The binder in this post covers a mostly hydrophobic surface of ABC-three component system middle component 6, a protein from Gammaproteobacteria. The patch is largely helical, lined with isoleucines and aromatic rings, and bordered by a loop near the N-terminus.

Target sequence: MITIDSDPIINPFYLGAAIISELASSDFTEMEIDELYNLVKEKFDISYEIFACALDWLYIIGVIDLNSDGCIEYAAV

Starting binder, an 81-residue minibinder with four helices: SALIFAKKLLKALKRKGLIEVPDDPEEVKNLIFDAIVEVLEEMGITSETPEDVRENVDDSFDILGDNWLIFLRGLKNAVAN

Here is the predicted structure of the unmutated complex.
């Protein structure tokens, strides 16, 4: 049940912005994917599948990197 | 799919001059808006109107707040590659 997800094609753009906002406010060097999902889920009540799409979007545009440990690194700083 | 959209969006942003865009949120929002509308038309997607796209872009920047430059820098890097 996705209340803010009006179109699956451009929803990663909006949710990607939300993810960046959470990452920037947390002042982190790296974060586990599950930890980030819990933060985003609290505010946007989204499925993991939609979250993963948004994360892929951020990876494609180079804002984040995923390391071999499964942690997200903030690449745009 | 979202991956196809993302790649087409990056190409459209490059064509529209994203790399050279001033650090002005209104100019950046308008450029992104134009690029998204163009890609949706190219893909034959009619479920999102230009009005829906404008709202999504505006809402995205509102959520980003002061972090919109981080987002822009990421887009510029992706477009440059």
């Amino acid at each position: 049940m996705i209340t803010i997800d009006s179109d699956p094609i451009i929803n990663p753009f909006y949710l990607g912005a939300a993810i960046i906002s959470e990452l920037a406010s947390s002042d982190f060097t790296e974060m586990e994917i599950d930890e980030l999902y819990n933060l985003v889920k609290e505010k946007f009540d989204i499925s993991y599948e939609i979250f993963a799409c948004a994360l892929d979007w951020l990876y494609i545009i180079g804002v984040i990197d995923l390391n071999s440990d499964g942690c997200i690194e903030y690449a745009a700083v | 799919s979202a991956l196809i959209f993302a790649k087409k969006l990056l190409k459209a942003l490059k064509r529209k001059g994203l790399i050279e865009v001033p650090d002005d949120p209104e100019e950046v929002k308008n450029l992104i808006f134009d690029a998204i509308v163009e890609v949706l038309e190219e893909m034959g997607i009619t479920s999102e109107t230009p009005e829906d796209v404008r709202e999504n872009v505006d809402d995205s920047f509102d959520i980003l707040g002061d972090n919109w430059l981080i987002f822009l820098r990421g887009l510029k890097n992706a477009v440059a590659n």

Each mutant carries one mutation in the binder and is compared with the template, meaning the best design so far. All the structures and verdicts here are computed predictions, and none was measured at the bench.

## Mutant 1: the N-terminus

Binder S1 has no steady contact with the target. What does S to I at position 1 do?

Result: The mutant scores level with the template, which stays. Isoleucine finds no steady partner either, so its hydrophobic surface probably goes unused. Elsewhere, binder L75 loses contact with target I61.

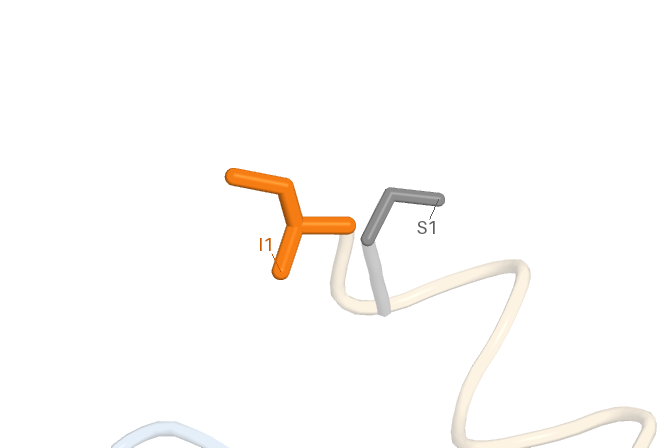
S to I at position 1, with the old binder overlaid on the new pose, the old side chain gray and the new one orange; target residues, blue in other close-ups, are too distant to appear. The close-ups each come from a single predicted structure, whose polar contacts are dashed; the discussion ignores those that don't recur across predictions.

## Mutant 2: a terminal charge

Does S to E at position 1, which puts an acid on that same unengaged end, make a difference?

Result: It is predicted to be harmless, but no gain, and is not kept. Glutamate only grazes target I9, while binder R73 picks up target V77 and binder E48 is no longer close to target D7. Position 1 seems tolerant.

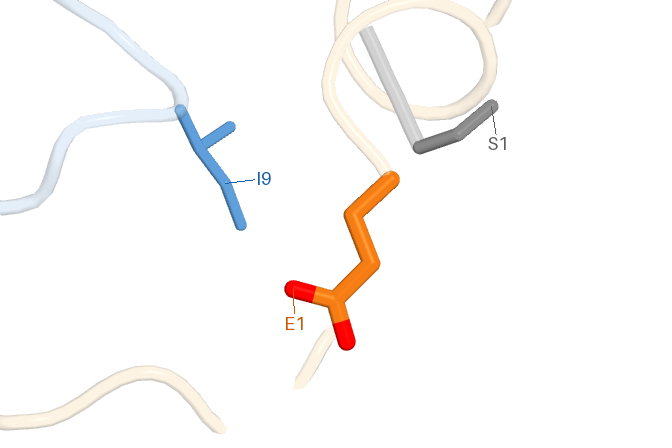
S to E at position 1, beside target I9.

## Mutant 3: reversing a charge

Binder E48, in a loop, rests against target I10 and the similarly charged target D7. How does E to R at position 48 fare?

Result: It scores below the template, and the binder can no longer be placed with confidence. A positive charge near an aspartate looks attractive on paper, but there are no reliable contacts to explain the drop.

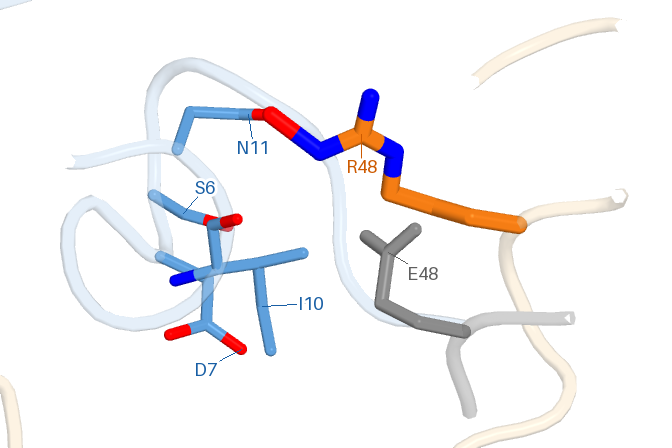
E to R at position 48, with target S6, D7, I10 and N11.

## Mutant 4: glutamine in helix 1

Binder A6 sits in helix 1 against target W57 and I60. What happens with A to Q at position 6?

Result: The calculation favors it, and it becomes the template. Glutamine keeps target W57 but not I60. Binder L75 also gains target W57, while binder L3 leaves target I60. A longer, uncharged side chain may cover the broad tryptophan ring better than a methyl group can.

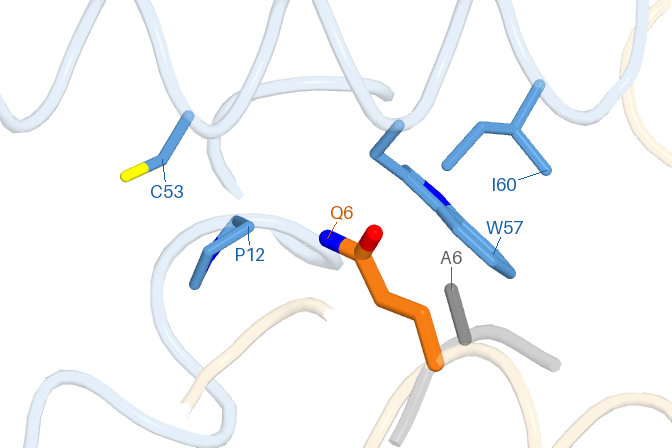
A to Q at position 6, among target P12, C53, W57 and I60.

## Mutant 5: arginine in helix 1

Binder Q6 now lies against target W57. What about Q to R at position 6?

Result: This scores far below the template and leaves the binding pose uncertain. Arginine can stack on tryptophan, but its length and charge may be hard to accommodate in these largely nonpolar surroundings.

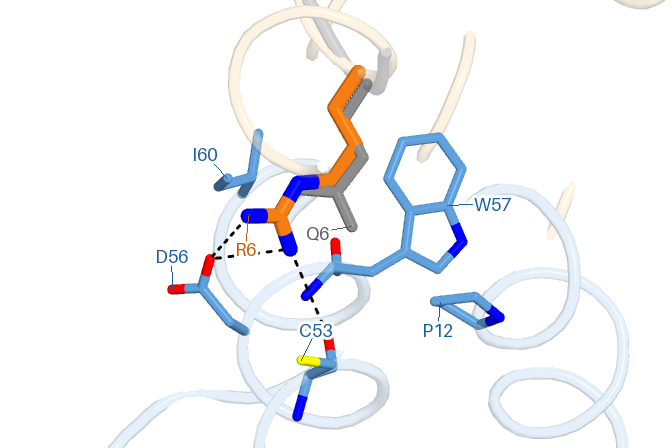
Q to R at position 6, with target P12, C53, D56, W57 and I60.

## Mutant 6: position 48 in a new background

Binder E48 still touches target D7 and I10. How does E to R at position 48 behave with binder Q6 in place?

Result: It is strongly disfavored by the calculation, again with no dependable pose. The repeat suggests that the trouble lies with arginine at this site, whichever template carries it.

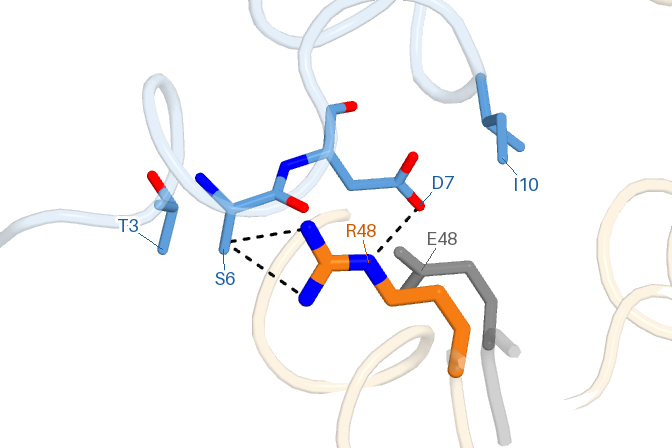
E to R at position 48, near target T3, S6, D7 and I10.

## Mutant 7: valine in helix 3

Binder L64 reaches from helix 3 to target A17 and I20. What comes of L to V at position 64?

Result: The mutation is predicted to be harmful. Valine touches the same residues, but it is shorter and probably fills the space less snugly. Its branch next to the backbone also makes it a poorer helix former.

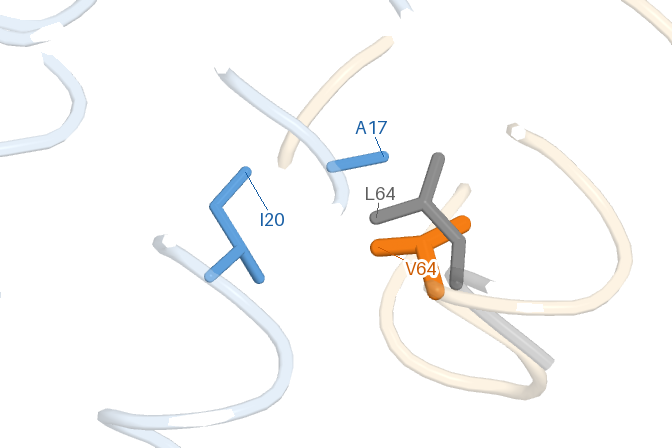
L to V at position 64, facing target A17 and I20.

## Mutant 8: the neighboring isoleucine

Binder I63 contacts target Y14, A17, A18 and F44, and its backbone hydrogen bonds to target S21. Does I to V at position 63 matter?

Result: The mutant scores about even, so the template stands. Valine loses target A17 and F44 but keeps Y14, A18 and the hydrogen bond, which may be the interactions that count here.

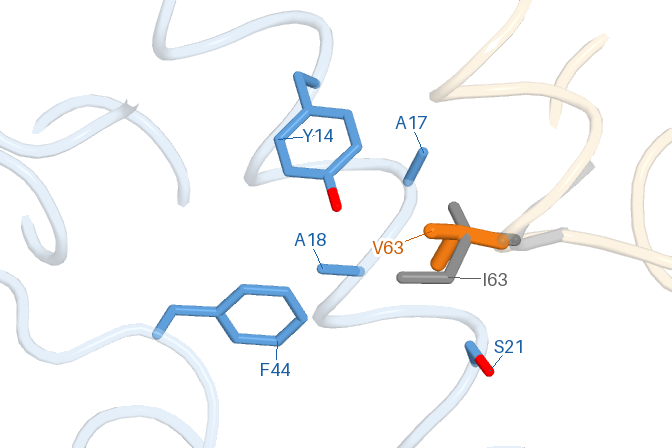
I to V at position 63, with target Y14, A17, A18, S21 and F44.

## Mutant 9: one base for another

Binder R73, in helix 4, leans on target V77. What does R to K at position 73 change?

Result: The swap is predicted to be harmless and is not carried forward. Lysine keeps the contact and adds a hydrogen bond to the backbone of target V77. At the very end of the target chain, competition from water may leave such a bond worth little.

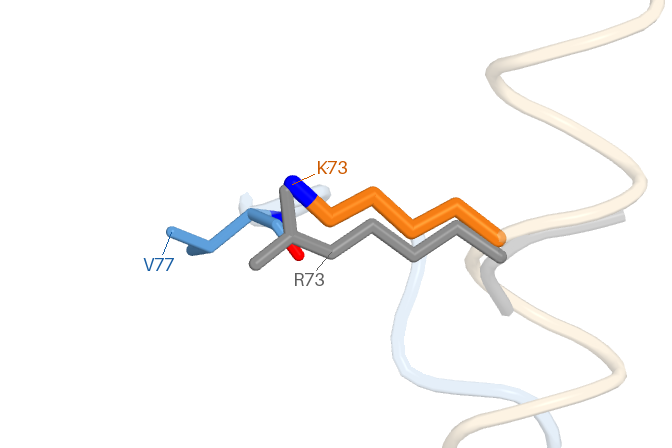
R to K at position 73, next to target V77.

## Mutant 10: methionine in helix 2

Binder I36, in helix 2, only brushes target I10. How does I to M at position 36 compare?

Result: It scores far above the template and replaces it. Methionine settles against target I10, binder L9 gains target F13, and binder N56 forms a hydrogen bond to the backbone of target I10. The longer, flexible side chain plausibly closes a gap and helps the surrounding interface fit.

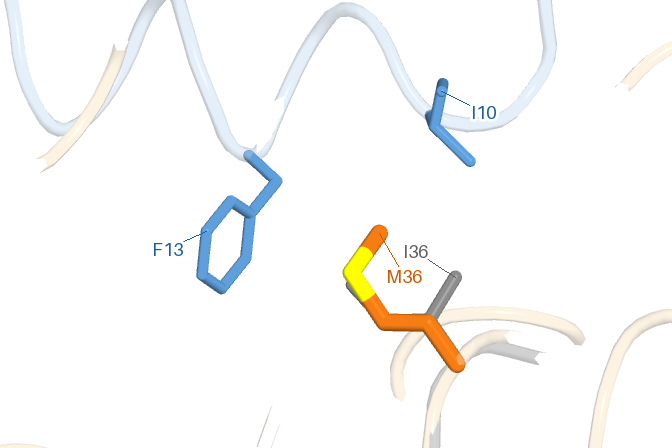
I to M at position 36, with target I10 and F13.

## Mutant 11: a ring in the loop

Binder I45, a loop residue, nestles against target I9. What is the effect of I to Y at position 45?

Result: The calculation disfavors it. Tyrosine makes no lasting contact with the target, which suggests that the large, flat ring cannot take up the place of the compact isoleucine.

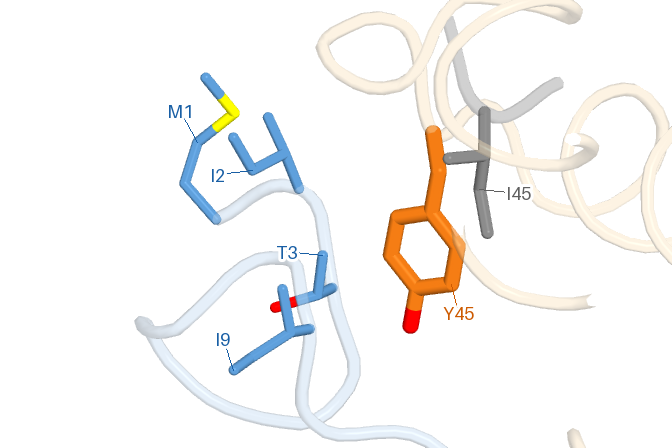
I to Y at position 45, with target M1, I2, T3 and I9.

## Mutant 12: histidine in helix 1

The partner of binder Q6 is still target W57. Where does Q to H at position 6 land?

Result: It scores on a par with the template, and glutamine stays. Histidine touches target P12, F13 and W57 and hydrogen bonds to the backbone of F13, while binder L3 and L10 reach target I60 and I61, respectively. Extra contacts do not necessarily improve a prediction.

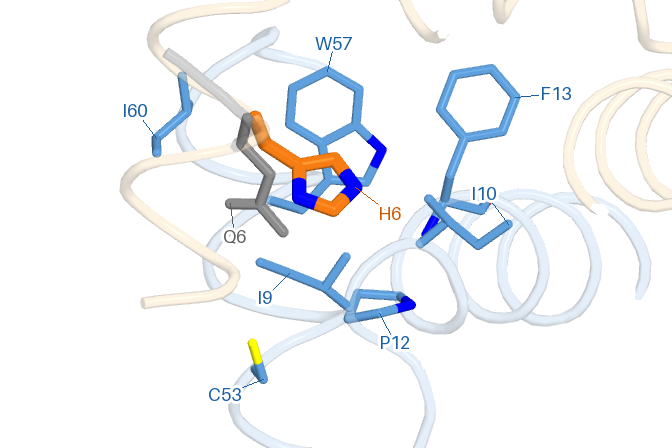
Q to H at position 6, among target residues including P12, F13, W57 and I60.

## Mutant 13: removing a charge

In the current template, binder E48 lies against target P8 and I10. What follows from E to L at position 48?

Result: This is predicted to be harmless, and the template is unchanged. Leucine contacts target D7 and I10. The negative charge therefore seems dispensable, and arginine's penalty more likely came from its own length or positive charge.

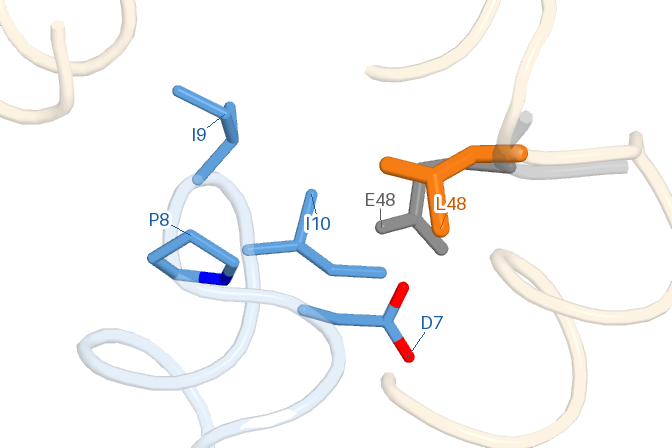
E to L at position 48, alongside target D7, P8, I9 and I10.

## Mutant 14: leucine in helix 4

Binder F71, in helix 4, meets target F13, I20 and I61. How does F to L at position 71 turn out?

Result: The mutation is predicted to be helpful and joins the template. Leucine keeps target F13 and I20 and gives up I61. Binder I70 gains target I20, while binder L9 loses target F13. Removing the rigid ring may let helix 4 sit more comfortably against the target.

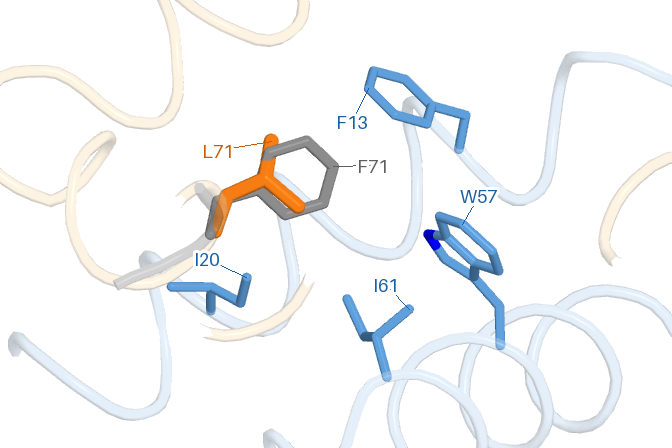
F to L at position 71, with target F13, I20, W57 and I61.

## Mutant 15: lysine in helix 3

Binder L64 still covers target A17 and I20. What does L to K at position 64 do?

Result: It scores far below the template, and no trustworthy pose emerges. Neither target side chain can compensate a buried charge, which is the likely problem. Together with the valine mutant, this points to a need for a nonpolar residue with leucine's reach.

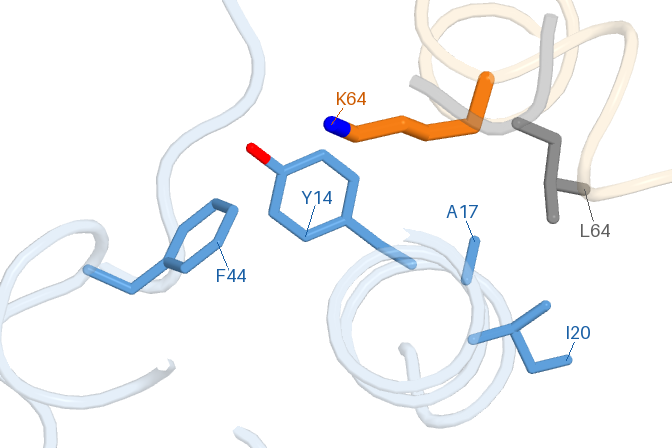
L to K at position 64, with target Y14, A17, I20 and F44.

## Mutant 16: phenylalanine in helix 2

In this template, binder M36 rests on target F13. How does M to F at position 36 fare?

Result: The calculation strongly disfavors it. Phenylalanine still touches target F13, and binder E48 loses target P8, which hardly explains so large a drop. With isoleucine also behind methionine, the site may need a slim, unbranched side chain that can bend to fit.

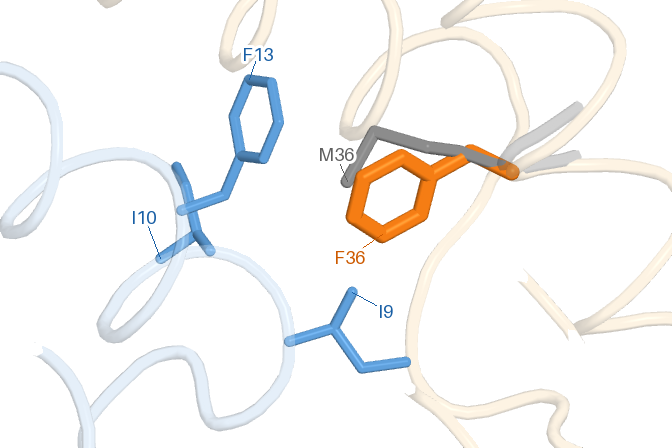
M to F at position 36, near target I9, I10 and F13.

## Mutant 17: between helices 3 and 4

Binder N67, in the loop joining these helices, lightly touches target I20, S21 and A24. What happens with N to S at position 67?

Result: It is predicted to be very harmful. Serine still skims target I20 and A24, but contacts shift elsewhere. Binder L10 and I45 lose target W57 and I9, respectively, and binder N56 loses its hydrogen bond to target I10. Binder F5, Q6 and L9 make new contacts with target P12, the C53 backbone and F13. Asparagine may shape the loop in a way that positions the helices.

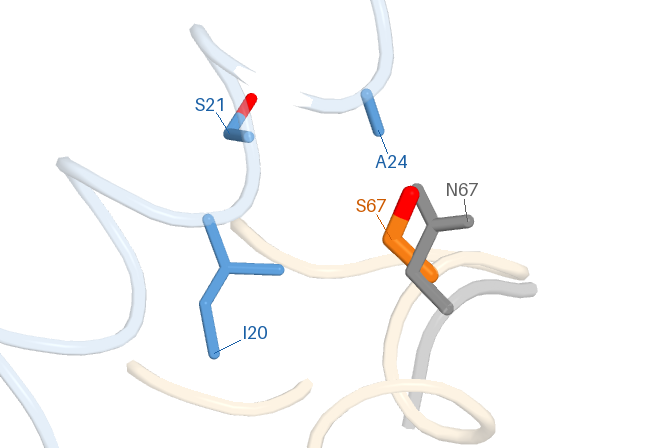
N to S at position 67, with target I20, S21 and A24.

## Mutant 18: leucine in helix 1

Binder Q6 offers a polar side chain to target W57. Does Q to L at position 6 shift the balance?

Result: The two designs score about alike, so glutamine remains. Leucine contacts target F13 and W57. Binder A2, L9 and L40 gain target P12, F13 and I10, respectively, while binder L71 loses target F13. Since glutamine, histidine and leucine all serve, moderate size without a full charge seems to matter more than polarity.

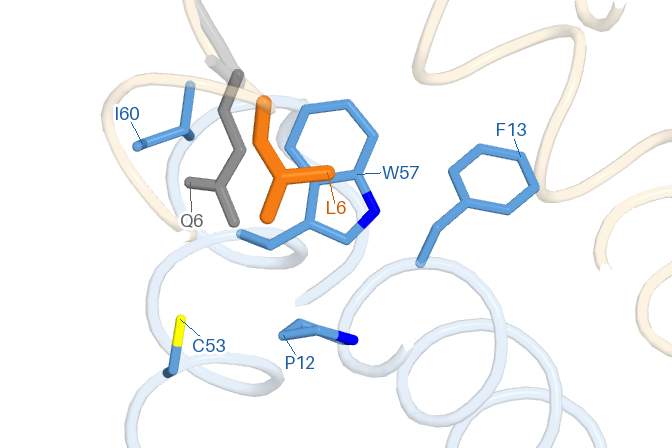
Q to L at position 6, with target P12, F13, C53, W57 and I60.

## Mutant 19: tyrosine in helix 2

Binder M43 makes only glancing contact with target I9. What about M to Y at position 43?

Result: The mutant scores below the template. Tyrosine finds no steady partner, and the hold on the target's N-terminal region loosens: binder I45 loses target I9, binder E48 loses target P8, and binder N56 loses its hydrogen bond to target I10. Gains elsewhere, including a hydrogen bond from binder S60 to the backbone of target Y14, apparently do not compensate. The ring may displace the adjoining binder loop.

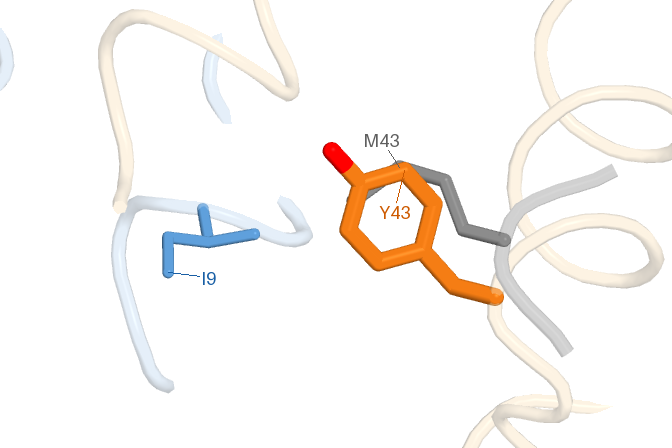
M to Y at position 43, beside target I9.

## The resulting design

The best design carries A to Q at position 6, I to M at position 36 and F to L at position 71. It scores far above the starting binder, and its interface is predicted with confidence.

Final sequence: SALIFQKKLLKALKRKGLIEVPDDPEEVKNLIFDAMVEVLEEMGITSETPEDVRENVDDSFDILGDNWLILLRGLKNAVAN

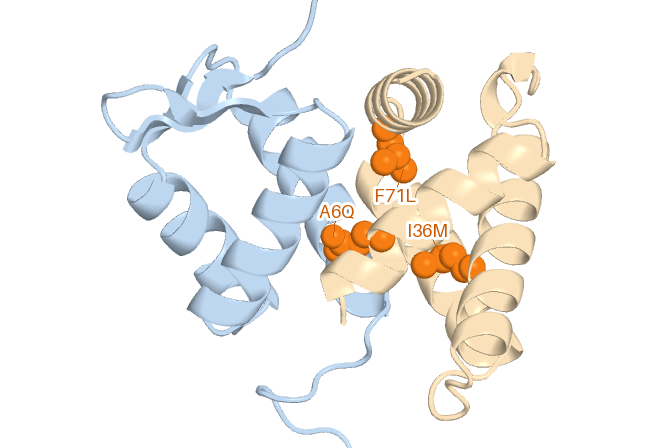
The whole final complex, with the target pale blue, the binder pale orange and the side chains that differ from the start as orange spheres.

## What this target wants

The predictions favor nonpolar side chains of the right shape over the middle of the patch. That means a flexible methionine at binder position 36 near target I10 and F13, leucine at 64 over target A17 and I20, and leucine in preference to phenylalanine at 71, against target F13 and I20. Binder position 63 accepts isoleucine or valine beside target Y14, and position 6 does best with a medium-sized, uncharged residue against target W57. Binder F5, L9, L10, I32, I70 and L75 extend the modelled hydrophobic face, though none was varied.

At the edges, the calculation favors keeping binder M43 and I45 near target I9, and binder N67 in its loop despite its light contact. Binder positions 1 and 73 tolerate the mutations tried, and 48 takes glutamate or leucine.

The binder changes predicted to be worth avoiding are arginine at 6 or 48, lysine or valine at 64, serine at 67, phenylalanine at 36, and tyrosine at 43 or 45.